The target is an Nmd3 N-terminal domain-containing protein from a Candidatus Woesearchaeota archaeon, possibly just one domain of it.

Target sequence: MTIYTKNQYYEAIFQLRPKNDEILNLIYGYIENDKAFISKEIHKKFGVDLYLSSKKTAVNISRKLKKRYKGEIKLSRKLYSVDRMTSKRLWRVTVLFRLNET

Starting binder, an 83-residue minibinder: NLRRRLRRAIREKRRIRRRMRRLKRRMAELKRRLARARAEGDHEEALRNQNEIEEVDVELLFGKVEYGMPDDEQDDLEKAINQ

A model of the two together, with the target as the first chain:
């Protein structure tokens, strides 16, 4: 039986493109309001990847950003198996928000 | 042609809504089958239904995002036509 801790557990990767500190700060607030957490954070030259505990929160963030900023949302999903004894399958999602250039 | 684009947006919303309704009906059926499998002790059937419930849940979540695009476009086009 495999047990995940809060620090390692994730259901989604939220990708922000390009980097934008204002939007990133909004994203942090949305995560806190949903009582989700970030298990890993990767800052790249072209953007930021946030590994989130909740796929619902990741998708909801993209919807909230779309209402506030001109941008595009791209979604994808990947099937994972995390428990070899039960053969239970889990889905992980990737949510991309790409801010349009003005 | 703004009216043609508006009709297209409305059709896309209807298509997505119909798909979402089908997914919700499927979800209800899967939950009933899961409950029945658990009551009968059919662990393999319970796992199959539980795995499909997770898949349908993701589809429903994605559908909410997909509906938003033509919905926003409809609003924009209606404003443009009323100018």
């Amino acid at each position: 039986m495999t047990i995940y801790t809060k620090n390692q557990y994730y259901e989604a990767i939220f990708q922000l493109r390009p980097k934008n500190d204002e939007i990133l700060n909004l994203i942090y607030g949305y995560i806190e309001n949903d009582k989700a957490f970030i298990s890993k954070e990767i800052h790249k030259k072209f953007g930021v990847d946030l590994y989130l505990s909740s796929k619902k929160t990741a998708v909801n963030i993209s919807r909230k950003l779309k209402k506030r900023y001109k941008g595009e949302i791209k979604l994808s999903r990947k099937l994972y198996s995390v428990d070899r004894m039960t053969s239970k399958r889990l889905w992980r999602v990737t949510v991309l928000f790409r801010l349009n250039e003005t | 042609n703004l009216r043609r684009r508006l009709r297209r947006a409305i059709r896309e919303k209807r298509r997505i809504r119909r798909r979402m309704r089908r997914l919700k009906r499927r979800m209800a059926e899967l939950k009933r089958r899961l409950a029945r499998a658990r009551a009968e002790g059919d662990h393999e059937e319970a796992l199959r239904n539980q795995n499909e419930i997770e898949e349908v849940d993701v589809e429903l979540l994605f559908g909410k995002v997909e509906y938003g695009m033509p919905d926003d476009e409809q609003d924009d086009l209606e404003k443009a036509i009323n100018q």

The target site spans a helical face (K55, K56, V59, R63, K66), strand residues (I73, L75–R77, S87–W91, V93) and the loop residue T86. It mixes positive charges with hydrophobic surface. All structures and binding outcomes here are computer predictions, not measurements.

Each mutant is compared with the template, the best design so far. Substitutions are in the binder's second helix unless noted, and target residues are labelled as such.

Q: What does E54D/E55D do?

A: It is predicted to be neutral. D55 keeps E55's contact with target W91, adding a hydrogen bond to it and a salt bridge to target R89, while position 54 stays marginal. These extra polar contacts bring no net gain.

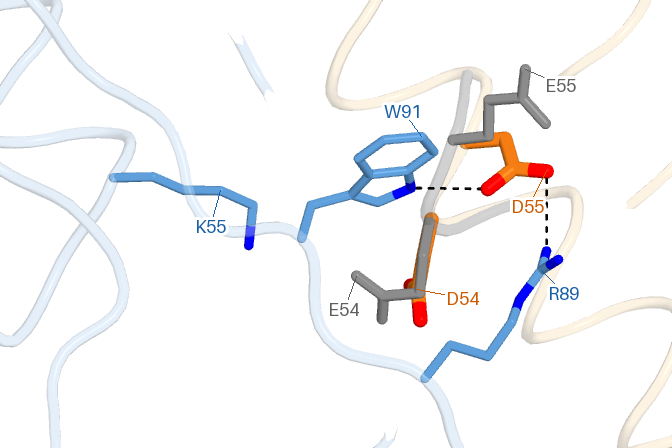
E54D/E55D near target K55, R89 and W91, with old side chains gray, new ones orange and target residues blue. Only one of the repeated predictions is pictured each time, with dashes for its possible hydrogen bonds; the text follows the consensus of the predictions, so the two can differ.

Q: How does E54K/F62I fare?

A: Predicted affinity decreases sharply, and no reliable pose emerges. F62 had rested against target L75, S76, R77 and V93. Isoleucine may cover that patch poorly, and lysine brings positive charge near target K55 and R89. Either could be responsible.

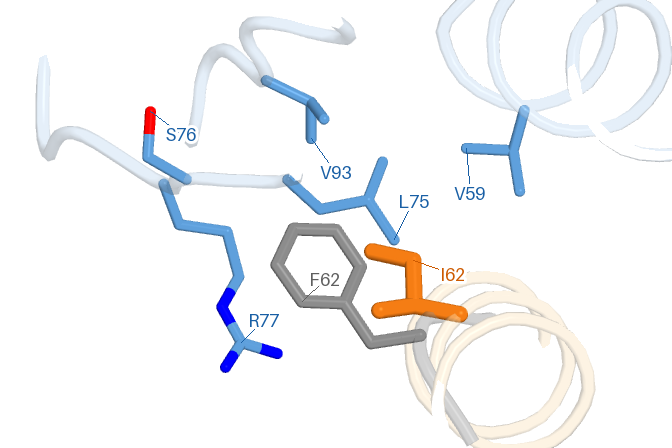
F62I beside target V59, L75, S76, R77 and V93.

Q: What about Q50R/F62V?

A: This mutant comes out far behind in the prediction. V62 still meets target L75 and R77 but loses S76 and V93, suggesting that valine is too small. Q50 had grazed target K88, whereas R50 finds no lasting partner. Binder R19 also ends up near the like-charged target R77.

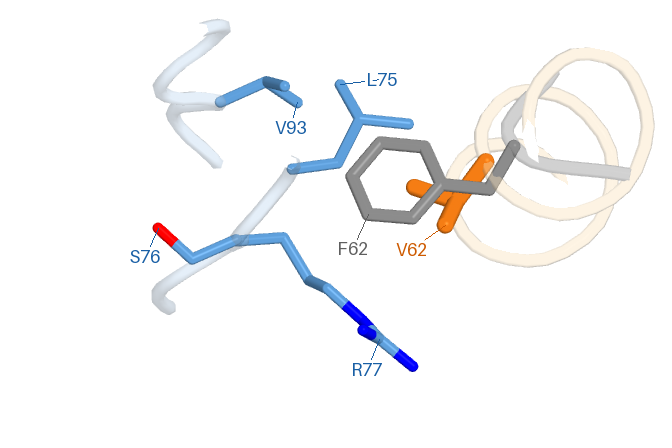
F62V with target L75, S76, R77 and V93.

Q: What follows from N51E/V58W?

A: It is expected to reduce affinity. E51 loses N51's hydrogen bond to the target R89 backbone. V58 had nestled against target K55, R77 and W91, but tryptophan reaches the patch F62 occupies in the template. Its bulk may shift the helix, and new salt bridges elsewhere do not compensate.

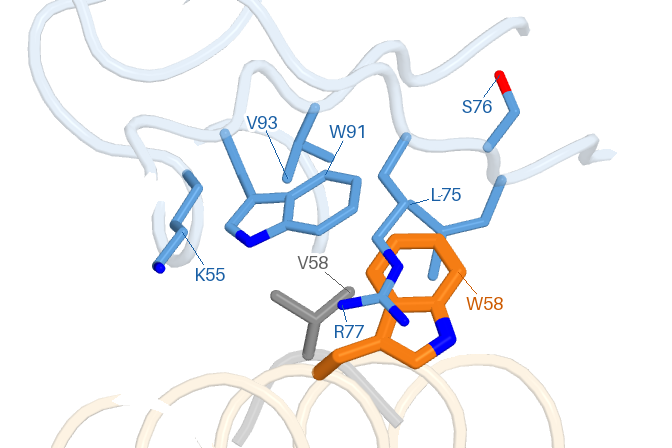
V58W among target K55, L75, S76, R77, W91 and V93.

Q: What is the effect of E54D/L61F?

A: The predicted effect is strongly negative, with no dependable pose. L61 had fitted against target K55, K56 and V59. Since E54D was tolerated alongside E55D, the larger, rigid phenylalanine is the likelier cause.

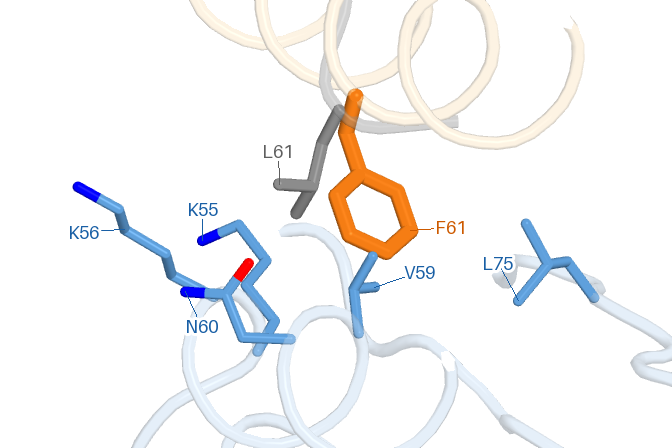
L61F laid onto the earlier design's pose, with target K55, K56, V59, N60 and L75.

Q: How does E54D/M69L compare?

A: It comes out ahead in the prediction and becomes the template. L69 brushes target K66, where methionine had no stable contact. D54 only grazes target W91, and binder N51 loses its hydrogen bond to the target R89 backbone. These contacts do not explain the gain.

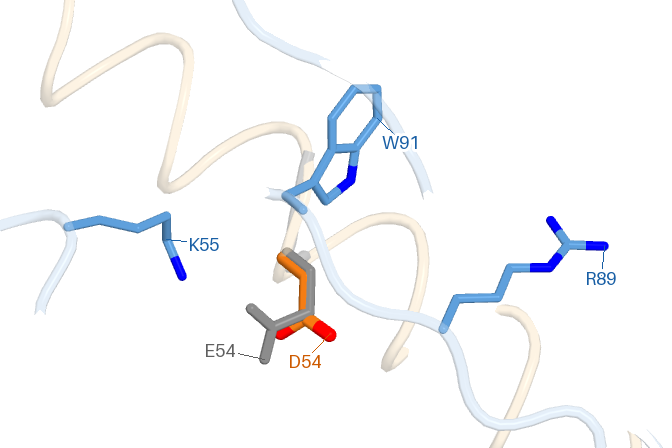
E54D near target K55, R89 and W91.

Q: What happens with N51A/E55D/L61K?

A: It is predicted to be deleterious, and the binder docks differently. A51 makes no lasting contact, D55 trades target W91 for a salt bridge to R89, and K61 leaves target K55, K56 and V59 for W91. A lysine is plausibly unwelcome between the target's own lysines.

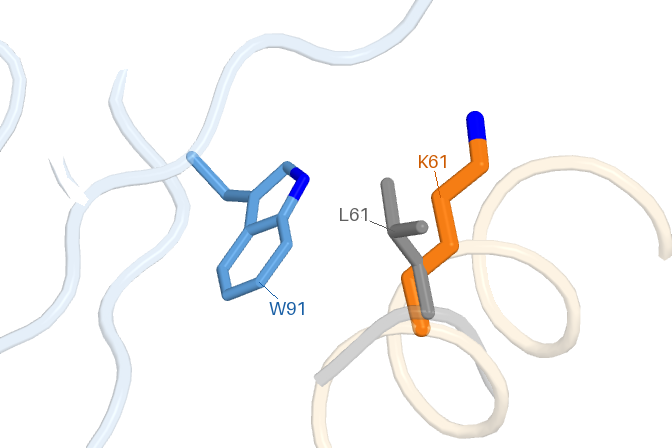
L61K beside target W91, with the old binder laid onto the new pose.

Q: What does D57Y/P70L do?

A: Predicted affinity is about unchanged. Y57 leans on target K55, a contact aspartate lacked, while position 70 stays off the target. Binder D54 also engages target K55 and W91, without overall benefit.

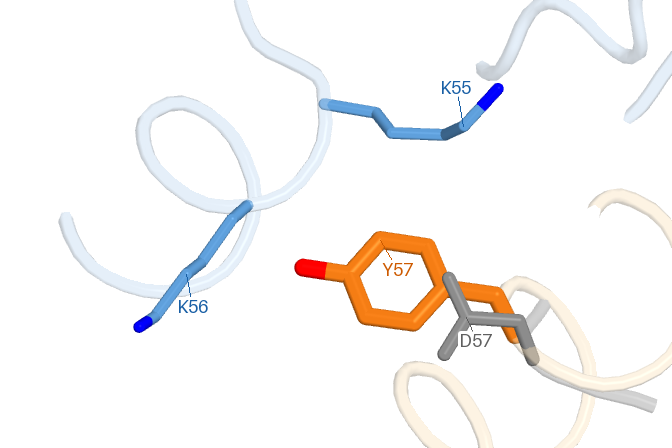
D57Y near target K55 and K56.

Q: And D57Y/E66R?

A: This is predicted to be neutral. Y57 again meets target K55, and position 66 makes no stable contact with either charge. The tyrosine seems tolerated but dispensable.

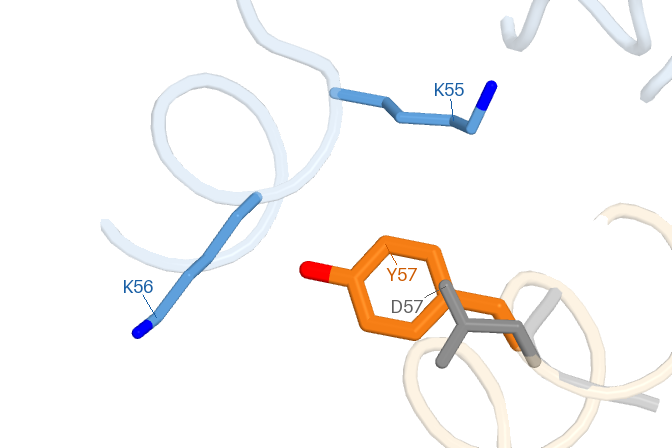
D57Y alongside target K55 and K56.

Q: How does I10K/Q50E/P70L fare?

A: Predicted affinity increases, making this the template. None of these positions, including 10 in the first helix, holds the target before or after. Elsewhere, binder L47 gains target T86 and K88, and N51 regains the target R89 backbone. E50 may suit the positive surroundings, but no single substitution can be credited.

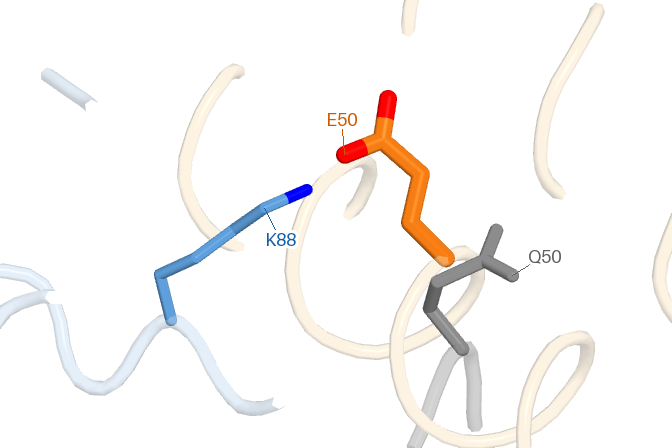
Q50E near target K88.

Q: What about I16L/D54N/L69E?

A: The predicted effect is negative. In this template, D54 forms a salt bridge with target K55, lies against W91 and hydrogen-bonds to its backbone. Uncharged N54 exchanges all that for a hydrogen bond to the target R89 backbone, which may explain the decline. Position 16, in the first helix, stays clear of the target, and position 69 stays marginal.

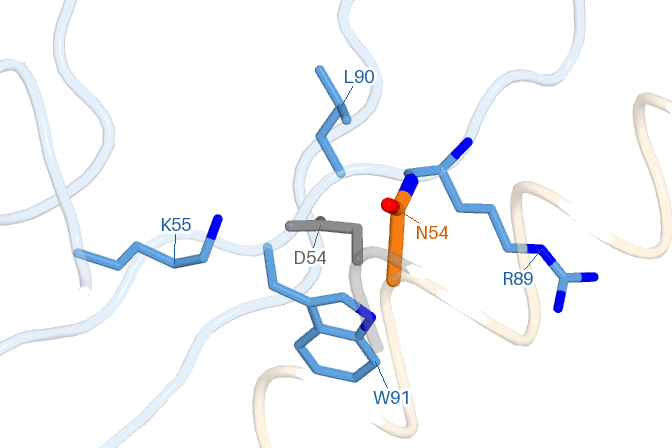
D54N with target K55, R89, L90 and W91.

Q: What follows from N51L/D54S/V58L?

A: It is expected to reduce affinity greatly. L51 touches target K88, but its side chain cannot replace asparagine's hydrogen bonds to the target S87 and R89 backbone. S54 loses aspartate's contacts. L58 keeps target K55 but loses R77, W91 and V93. Any of these losses could contribute.

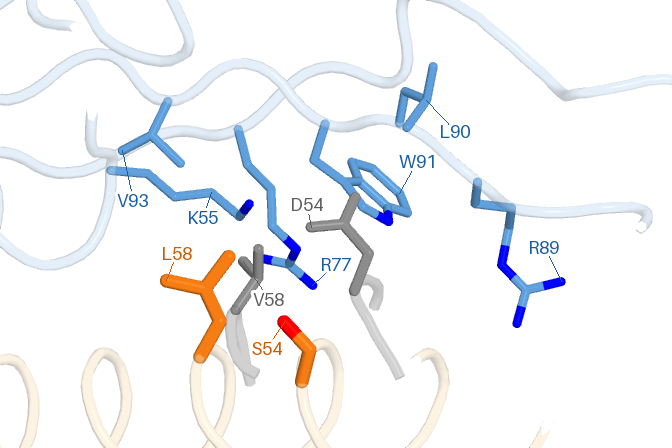
V58L and D54S among target K55, R77, R89, L90, W91 and V93.

Q: What is the effect of F62M/L69M?

A: Predicted affinity decreases steeply. Like valine, M62 retains target L75 and R77 but gives up S76 and V93, so a flexible chain seems a poor replacement for the flat ring. M69, the starting residue, grazes target I73 but no longer K66.

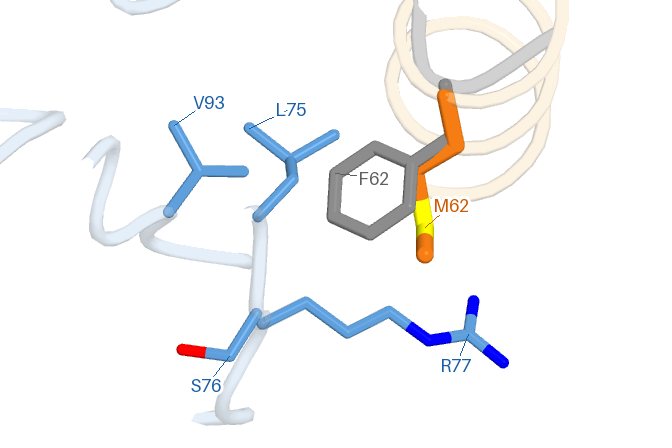
F62M against target L75, S76, R77 and V93.

Q: How does L47I/F62L/D72N compare?

A: It comes out far behind in the prediction, without a trustworthy pose. L47 had met target T86 and K88, and D72 had only skimmed target K66. Losing the F62 ring is the main suspect, given the other mutants at that position.

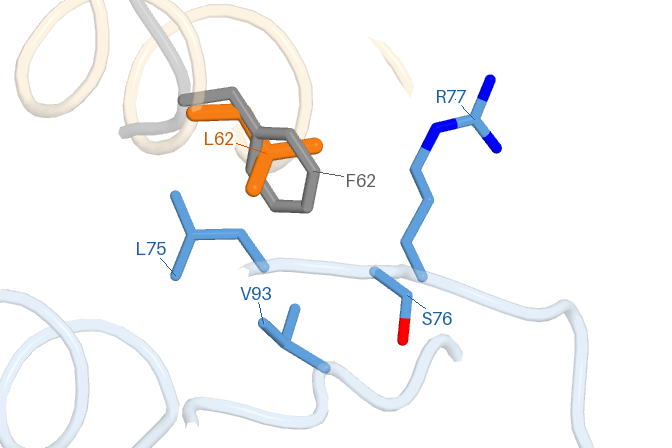
F62L beside target L75, S76, R77 and V93.

Q: What does L47I/E59D do?

A: It is predicted to be beneficial and becomes the template. I47 keeps target T86 and K88, and D59 keeps the salt bridge to target R77. Binder E50 now pairs with target K88, and L69 settles against target K66, perhaps because the helix sits more snugly. This also argues against L47I causing the preceding decline.

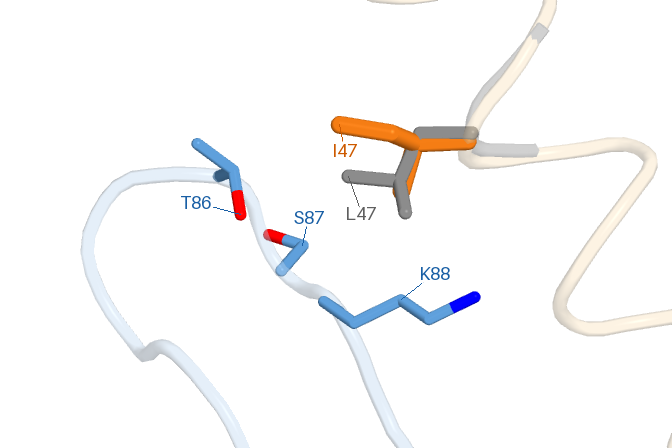
L47I near target T86, S87 and K88.

Q: What happens with I47E/D59E/L61V?

A: The predicted effect is strongly negative, and no convincing pose is found. E59 paired with target R77 in earlier templates, so suspicion falls on the other substitutions. Glutamate replaces a hydrophobic side chain against target T86 and K88, and valine may be too short to span target K55, K56 and V59.

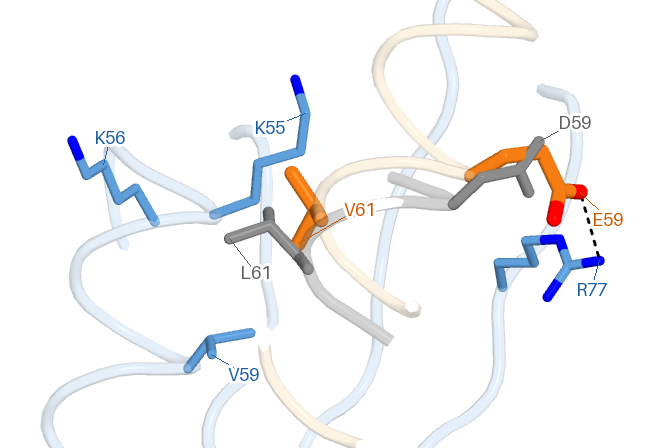
L61V and D59E with target K55, K56, V59 and R77.

The best design overall carries I10K/L47I/Q50E/E54D/E59D/M69L/P70L. It comes out far ahead of the start in the prediction, with a confidently modelled interface.

Final sequence: NLRRRLRRAKREKRRIRRRMRRLKRRMAELKRRLARARAEGDHEEAIRNENEIDEVDVDLLFGKVEYGLLDDEQDDLEKAINQ

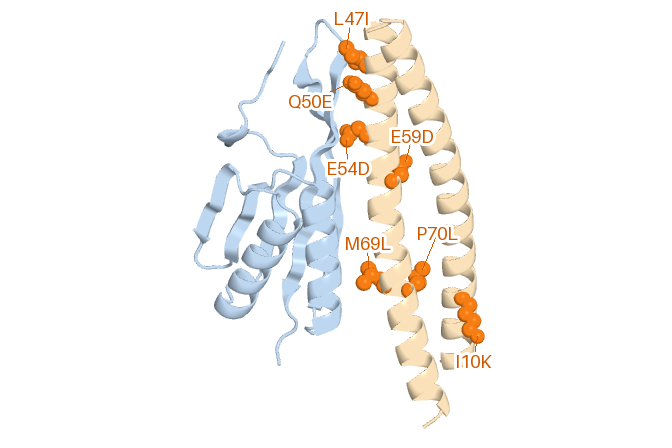
The final complex, with the target pale blue, the binder pale orange and side chains that differ from the start as orange spheres.

The predictions favor a helix with closely fitted hydrophobic side chains: F62 over target L75, S76, R77 and V93, V58 against target K55, R77, W91 and V93, and L61 against target K55, K56 and V59. Binder I47, V65 and L69 extend this face, although V65 is never varied. Around it, they favor acids at 50, 54 and 59 to pair with target K88, K55 and R77, and asparagine at 51 to hydrogen-bond to the target's backbone.

They disfavor mutants that remove the ring at 62, enlarge 58, replace L61 or N51, or take the acid from 54. Every mutant combines substitutions, so these preferences are inferences, best supported at position 62.